# Fitting a nanobody to a Paenibacillus YlzJ-like protein

A surface that mixes hydrophobic side chains with charged ones poses a chemical problem: a binder must cover the greasy parts without stranding polar groups away from water. This site on the YlzJ-like protein from Paenibacillus is such a surface, with leucine, isoleucine and aromatic residues set among carboxylates.

Target sequence: MKKKDIQLALVSSMCQRVHLVSGETYTGKCEINPISDVLEVSTQEGRLTLPYWTIKRFVSFNPRGETNEQTQTFR

Starting nanobody: EVQLVESGGGVVQPGGSLRLSCAASGFTSDYYIEYWYRQAAGIERELIASISFDGRTNYVDSVKGRFTISRDNSENTMYLQMNSLRAEDTGLYYCAKLDFRPLRSGAFRNTNEYWGQGTLVTVSS

The two are predicted to dock like this:
Amino acid sequence: MKKKDIQLALVSSMCQRVHLVSGETYTGKCEINPISDVLEVSTQEGRLTLPYWTIKRFVSFNPRGETNEQTQTFR
Amino acid sequence: EVQLVESGGGVVQPGGSLRLSCAASGFTSDYYIEYWYRQAAGIERELIASISFDGRTNYVDSVKGRFTISRDNSENTMYLQMNSLRAEDTGLYYCAKLDFRPLRSGAFRNTNEYWGQGTLVTVSS
């Protein structure tokens, strides 16, 4: 996934389901540094470092565990 | 064992240039991201530049246009060309490397994070 697209996805929500090109998914609070080229994801089982080339897409979710694209605000 | 060794730091006048090197030994991964960090006295270490195995580069705004990150794969060495140096560029410069191992699933598993010892850059008149 391209850096610009990742940055745009995270503007509206830091809580994401991250779909990898492998078919794997990880759910958690996402963080990026503008120049690191990795996504940090804080999952229930720990923190993951995902290089951008492994990421297929994001689906935002609310903290209640549903993948809901409406109005969930994440700080 | 993997080791990163920085060199090229020194004292230079404002407007001068320096080239930092980060030589790596013992690495075998074809998938990696390498970084330059700097740390001025009394503040947190700052990530300033990155280069990925496929040649993608990124810079923070404060060094963009003045600093160039590059790599010589045959020597397994990363460089930072620093031009138009300013007093605020003074600090200890570190290289770092994240290695990633590709899995059959198409996922990647980082195997190690490596750090150099730092090389001091002083910009003063």

Residues are numbered sequentially along each chain, not by an antibody scheme. At the start, the nanobody's CDR1, CDR2 and framework met target I35, S36 and D37, while all three CDRs touched target W53. Each step mutated the current lead, the best design up to that point. All structures were predicted, and each mutation's effect was inferred from a computed assessment of the interface, not measured.

## Step 1: F100I and A107K

In CDR3, F100 rested against target P51 and W53, and A107 grazed target S22 and E24. The double mutant scored far below the start. It had no reliable pose, so contacts could not show which mutation was responsible.

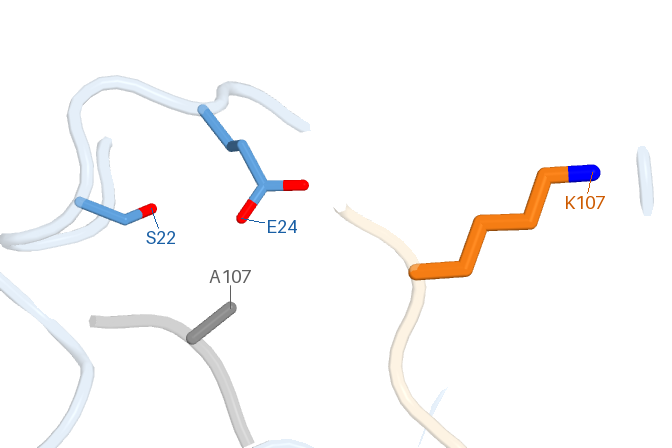
A107K is overlaid on the earlier pose near target S22 and E24, with the old side chain gray, the new one orange and target residues blue. The close-ups each come from a single predicted structure, whose polar contacts are dashed; the discussion ignores those that don't recur across predictions.

## Step 2: I33T and A107G

I33 in CDR1 lay against target D37 and W53, while A107 skimmed target S22 and E24. Predicted affinity decreased sharply with the pair. The variant could not be placed with confidence. Both mutations removed nonpolar surface, a possible cause, but their effects could not be separated.

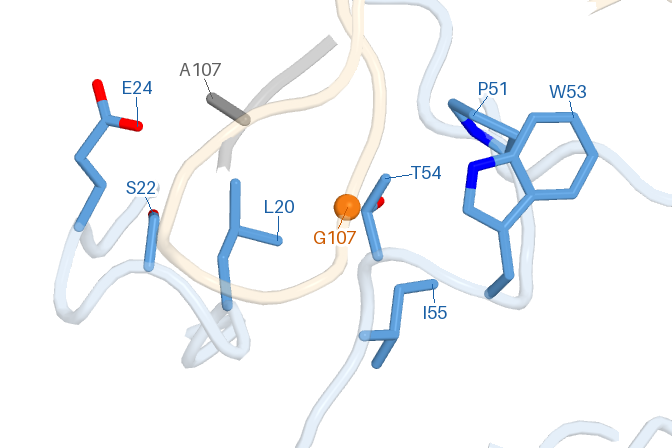
A107G is overlaid on the earlier pose among target residues including S22, E24, P51 and W53.

## Step 3: R104P

R104 in CDR3 had no consistent partner on the target. Proline had a positive predicted effect, and this variant became the current lead.

P104 also lacked a steady contact, but the pose shifted. Binder I33 moved from target D37 and W53 to V38, and binder Y35 lost its hydrogen bond to the target S36 backbone. Binder R56 settled against target W53, and binder N58 bonded to the target I35 backbone. Proline restricts backbone rotation, so it may have favored a loop shape suited to this placement.

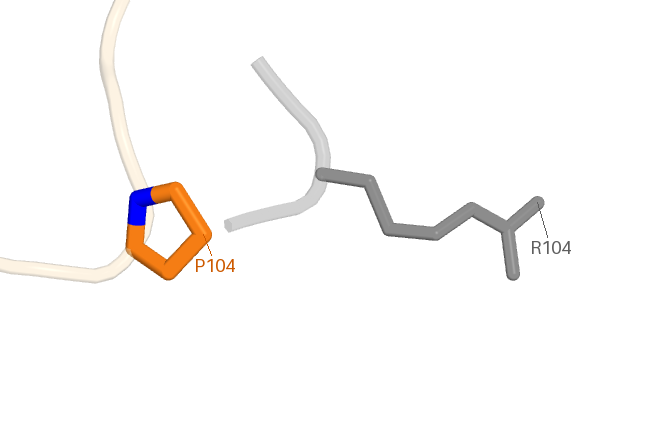
R104P is shown with the old binder overlaid on the new pose and no target residue close enough to draw.

## Step 4: I33M

Binder I33 now leaned on target V38. With methionine, predicted affinity was essentially unchanged, and the lead kept isoleucine. M33 only brushed target S36, suggesting that the V38 contact contributed little.

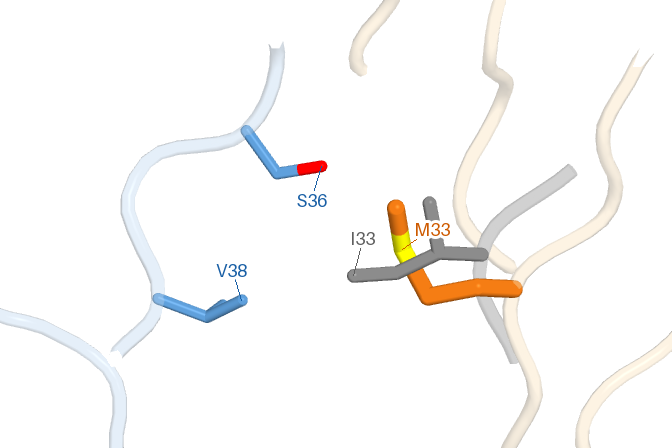
I33M is shown with target S36 and V38.

## Step 5: S105N

S105 in CDR3 made a backbone hydrogen bond to target S22, sat against target E24 and Y26, and hydrogen-bonded to that tyrosine. The modelled interaction got weaker with asparagine. N105 kept only a glancing contact with S22, and the CDR1 and CDR2 contact changes of step 3 were reversed. The larger side chain may not have fitted.

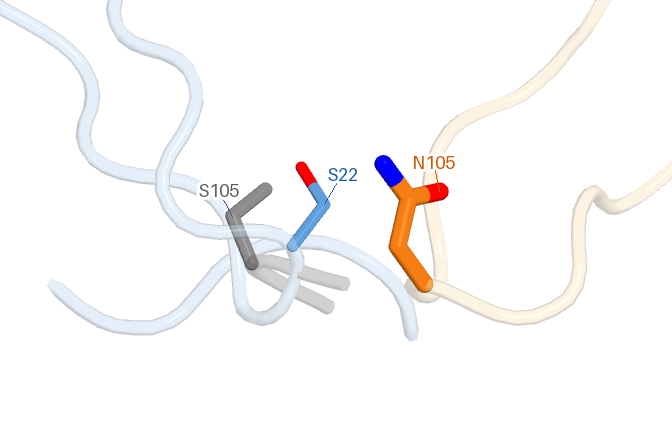
S105N is shown near target S22, with the old binder overlaid on the new pose.

## Step 6: N58M

N58 in CDR2 lay against target I35 and hydrogen-bonded to its backbone. Methionine was predicted to destabilize the complex. M58 touched target I35 and D37 but could not donate a hydrogen bond, and its packing apparently did not compensate.

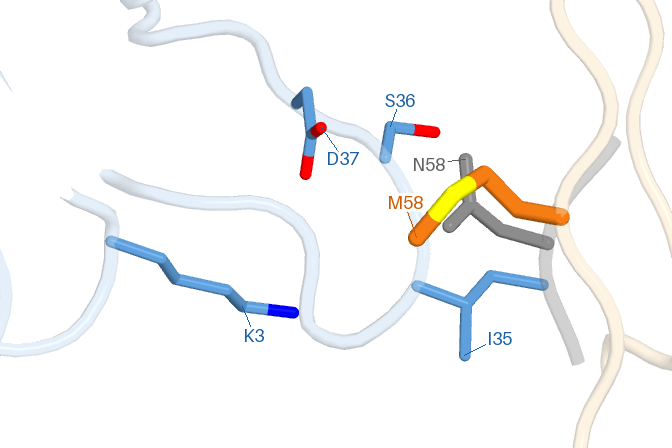
N58M is shown with target K3, I35, S36 and D37.

## Step 7: A107T

In the current lead, A107 nestled against target Y26. The threonine variant scored below the lead. T107 met target E24 instead, and the pose shifted as in step 5. A branched, polar side chain probably suited the space beside the ring less well than a methyl group.

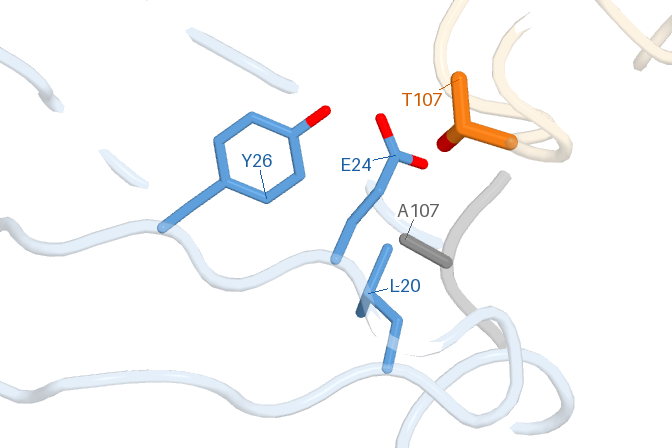
A107T is shown with target L20, E24 and Y26, with the old binder overlaid on the new pose.

## Step 8: R56Q

R56 in CDR2, originally salt-bridged to target D37, now lay against target W53. The predicted effect of glutamine was negative. Q56 scarcely reached D37, CDR1 returned to its starting contacts, and binder F100 lost its contact with target T49. Arginine's flat, cationic end pairs well with tryptophan and may have helped hold the lead's pose.

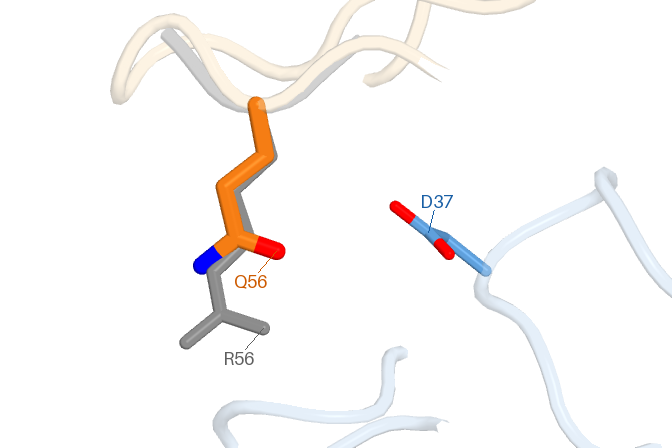
R56Q is shown near target D37, with the old binder overlaid on the new pose.

## Step 9: F100L

Binder F100 rested on target T49 in the current lead. Leucine increased predicted affinity and was carried forward with R104P. L100 only grazed T49, while binder A107 gained contact with target L50. A smaller residue may have let CDR3 settle closer elsewhere. This did not explain step 1, which involved a different side chain, a second mutation and an earlier lead.

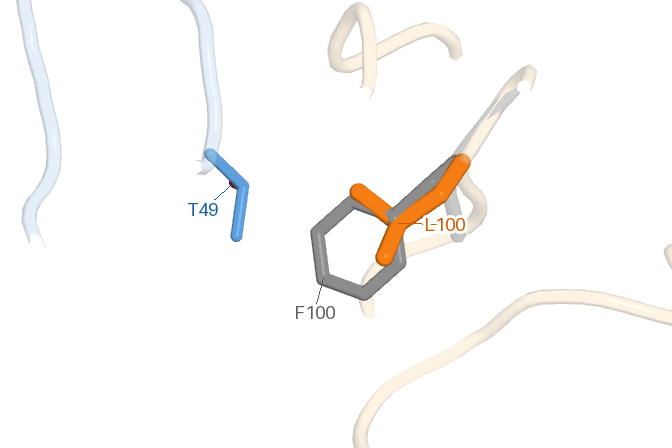
F100L is shown with target T49.

## Step 10: N110H

N110 in CDR3 hydrogen-bonded to target E40 and to the side chain and backbone of target T49. It also lay along target R47 and L48, pairing backbone to backbone with R47. Histidine weakened the modelled interaction.

H110 kept much of this but lost the bonds to E40 and the T49 backbone. Farther away, binder S50 and S105 lost their bonds to target I35 and S22, respectively. The ring probably could not reproduce the amide's geometry.

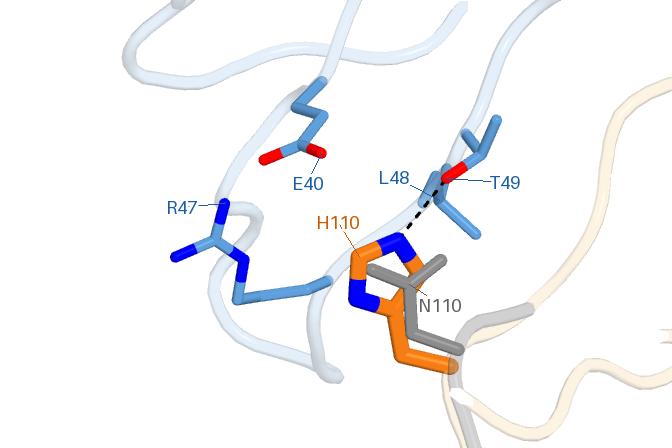
N110H is shown with target E40, R47, L48 and T49.

## Step 11: Y59A

Y59 in CDR2 made only slight contact with target I35. The alanine variant scored about level with the current lead and was not kept. A59 touched I35 just as lightly, so the ring seemed to add little to the interface.

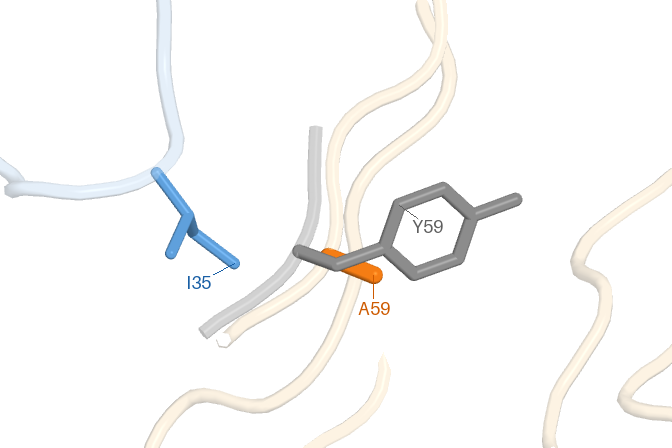
Y59A is shown with target I35.

## Step 12: N110E

Binder N110 still linked target E40, R47 and T49 through hydrogen bonds. With glutamate, predicted affinity decreased. E110 gained a salt bridge to R47, but placed its negative charge near E40 and lost the bond to the T49 backbone. Binder A107 also left target L50. Repulsion and the loss of the amide's donor group likely outweighed the new ion pair.

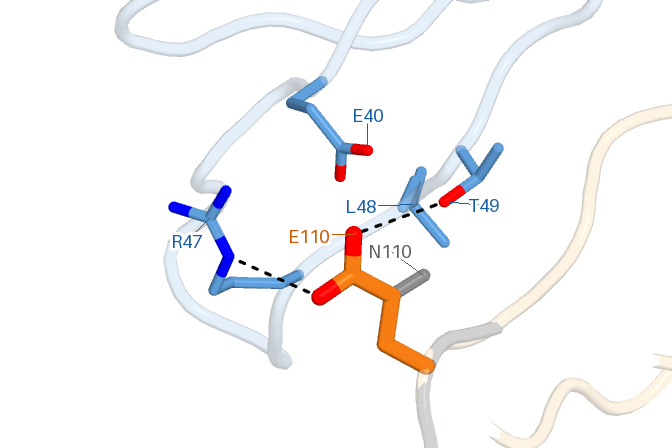
N110E is shown with target E40, R47, L48 and T49.

## Step 13: G106H

G106 in CDR3 brushed target P51 and T54. Histidine had a roughly neutral predicted effect, leaving the lead unchanged. H106 found no steady partner and the binder adopted a different pose, so the tie did not show that histidine fitted the lead's arrangement.

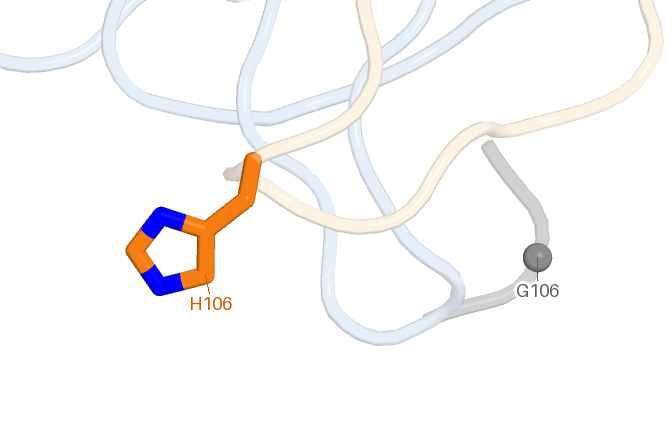
G106H is shown with the old binder overlaid on the new pose and no target residue close enough to draw.

## Step 14: F108I

F108 in CDR3 lay against target P51 and shared a backbone hydrogen bond with target T49. Isoleucine was predicted to destabilize the complex greatly, and no dependable pose emerged. Aromatic rings stack well on proline, so losing that fit may have unseated the loop, though no contacts could confirm it.

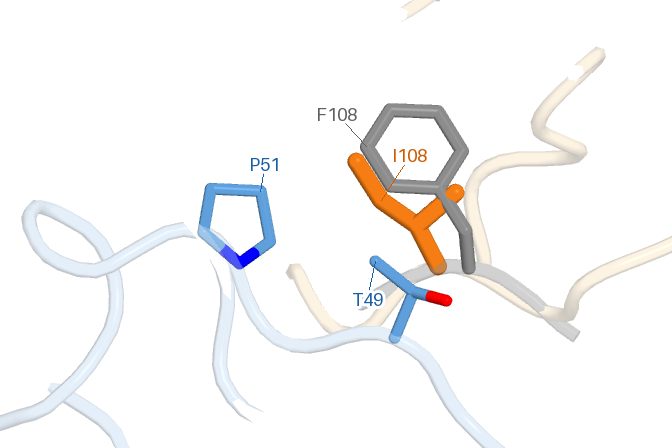
F108I is shown with target T49 and P51.

## Step 15: S105R and R109Q

Binder S105 engaged target S22, E24 and Y26, while binder R109 bonded to the target E45 backbone and lay against target L48. Together the mutations scored below the current lead.

R105 touched S22 and E24 without serine's hydrogen bonds, and Q109 kept L48 but lost E45. Binder F108 gained packing against target T49, while binder A107 lost target L50. Lost hydrogen bonds or crowding at 105 could have contributed, but neither mutation was tested alone.

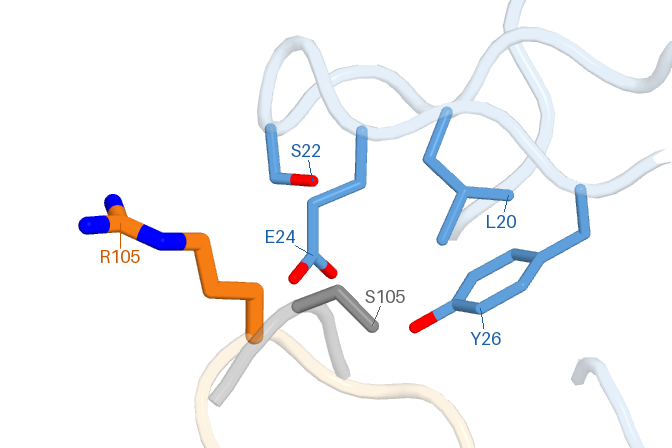
S105R is shown with target L20, S22, E24 and Y26.

## Step 16: S105G and G106A

Binder S105 held its hydrogen bonds to target S22 and Y26, and neighboring G106 skimmed target P51 and T54. The modelled interaction got stronger, and both mutations entered the lead.

G105 lightly touched target L20, S22, E24 and T54, and A106 kept the faint P51 and T54 contacts. Binder P104 now rested on target E24 and made a backbone hydrogen bond to target Y26. Serine's bonds were therefore replaceable. The pair may have reshaped the turn to bring P104 in, but neither mutation could be credited separately.

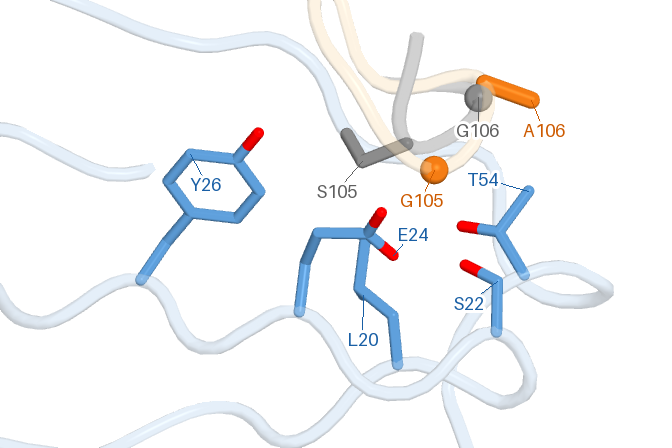
S105G and G106A are shown with target L20, S22, E24, Y26 and T54.

## The resulting design: F100L, R104P, S105G and G106A

The best design overall came from step 16. It scored far above the start, with moderate confidence in its predicted interface.

Final sequence: EVQLVESGGGVVQPGGSLRLSCAASGFTSDYYIEYWYRQAAGIERELIASISFDGRTNYVDSVKGRFTISRDNSENTMYLQMNSLRAEDTGLYYCAKLDLRPLPGAAFRNTNEYWGQGTLVTVSS

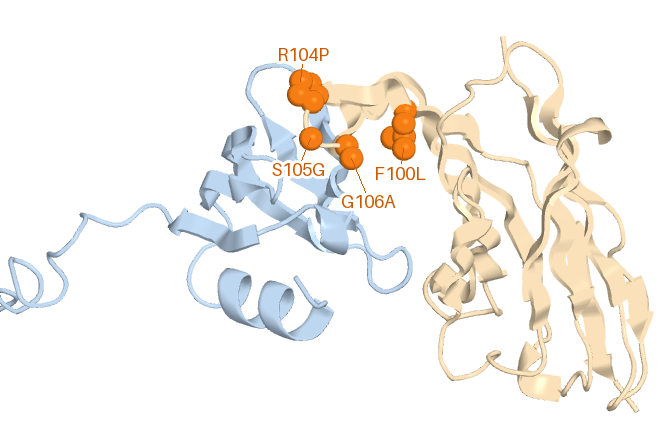
The whole final complex is shown with the target pale blue, the binder pale orange and side chains that differ from the start as orange spheres.

## What this target wants from a binder

The predictions favored a CDR3 that paired its backbone with the target strand at R47 and T49. Along that stretch they preferred aromatic F108 against target P51 and the neutral amide of N110 between target E40 and T49. Binder R109 formed a salt bridge with target E45 in the final model, although its contribution was never isolated.

Earlier in the loop, they favored leucine at 100, proline at 104 and small residues at 105 to 107, with A107 against target Y26 and L50. In CDR2, they preferred arginine at 56 beside target W53 and a hydrogen-bonding asparagine at 58 beside target I35, which binder L47 and S50 also contacted. Binder positions 33 and 59 tolerated methionine and alanine, respectively.

The predictions argued against enlarging binder residues 105 or 107, removing the ring at 108, replacing the amides at 58 or 110, and placing a negative charge beside target E40.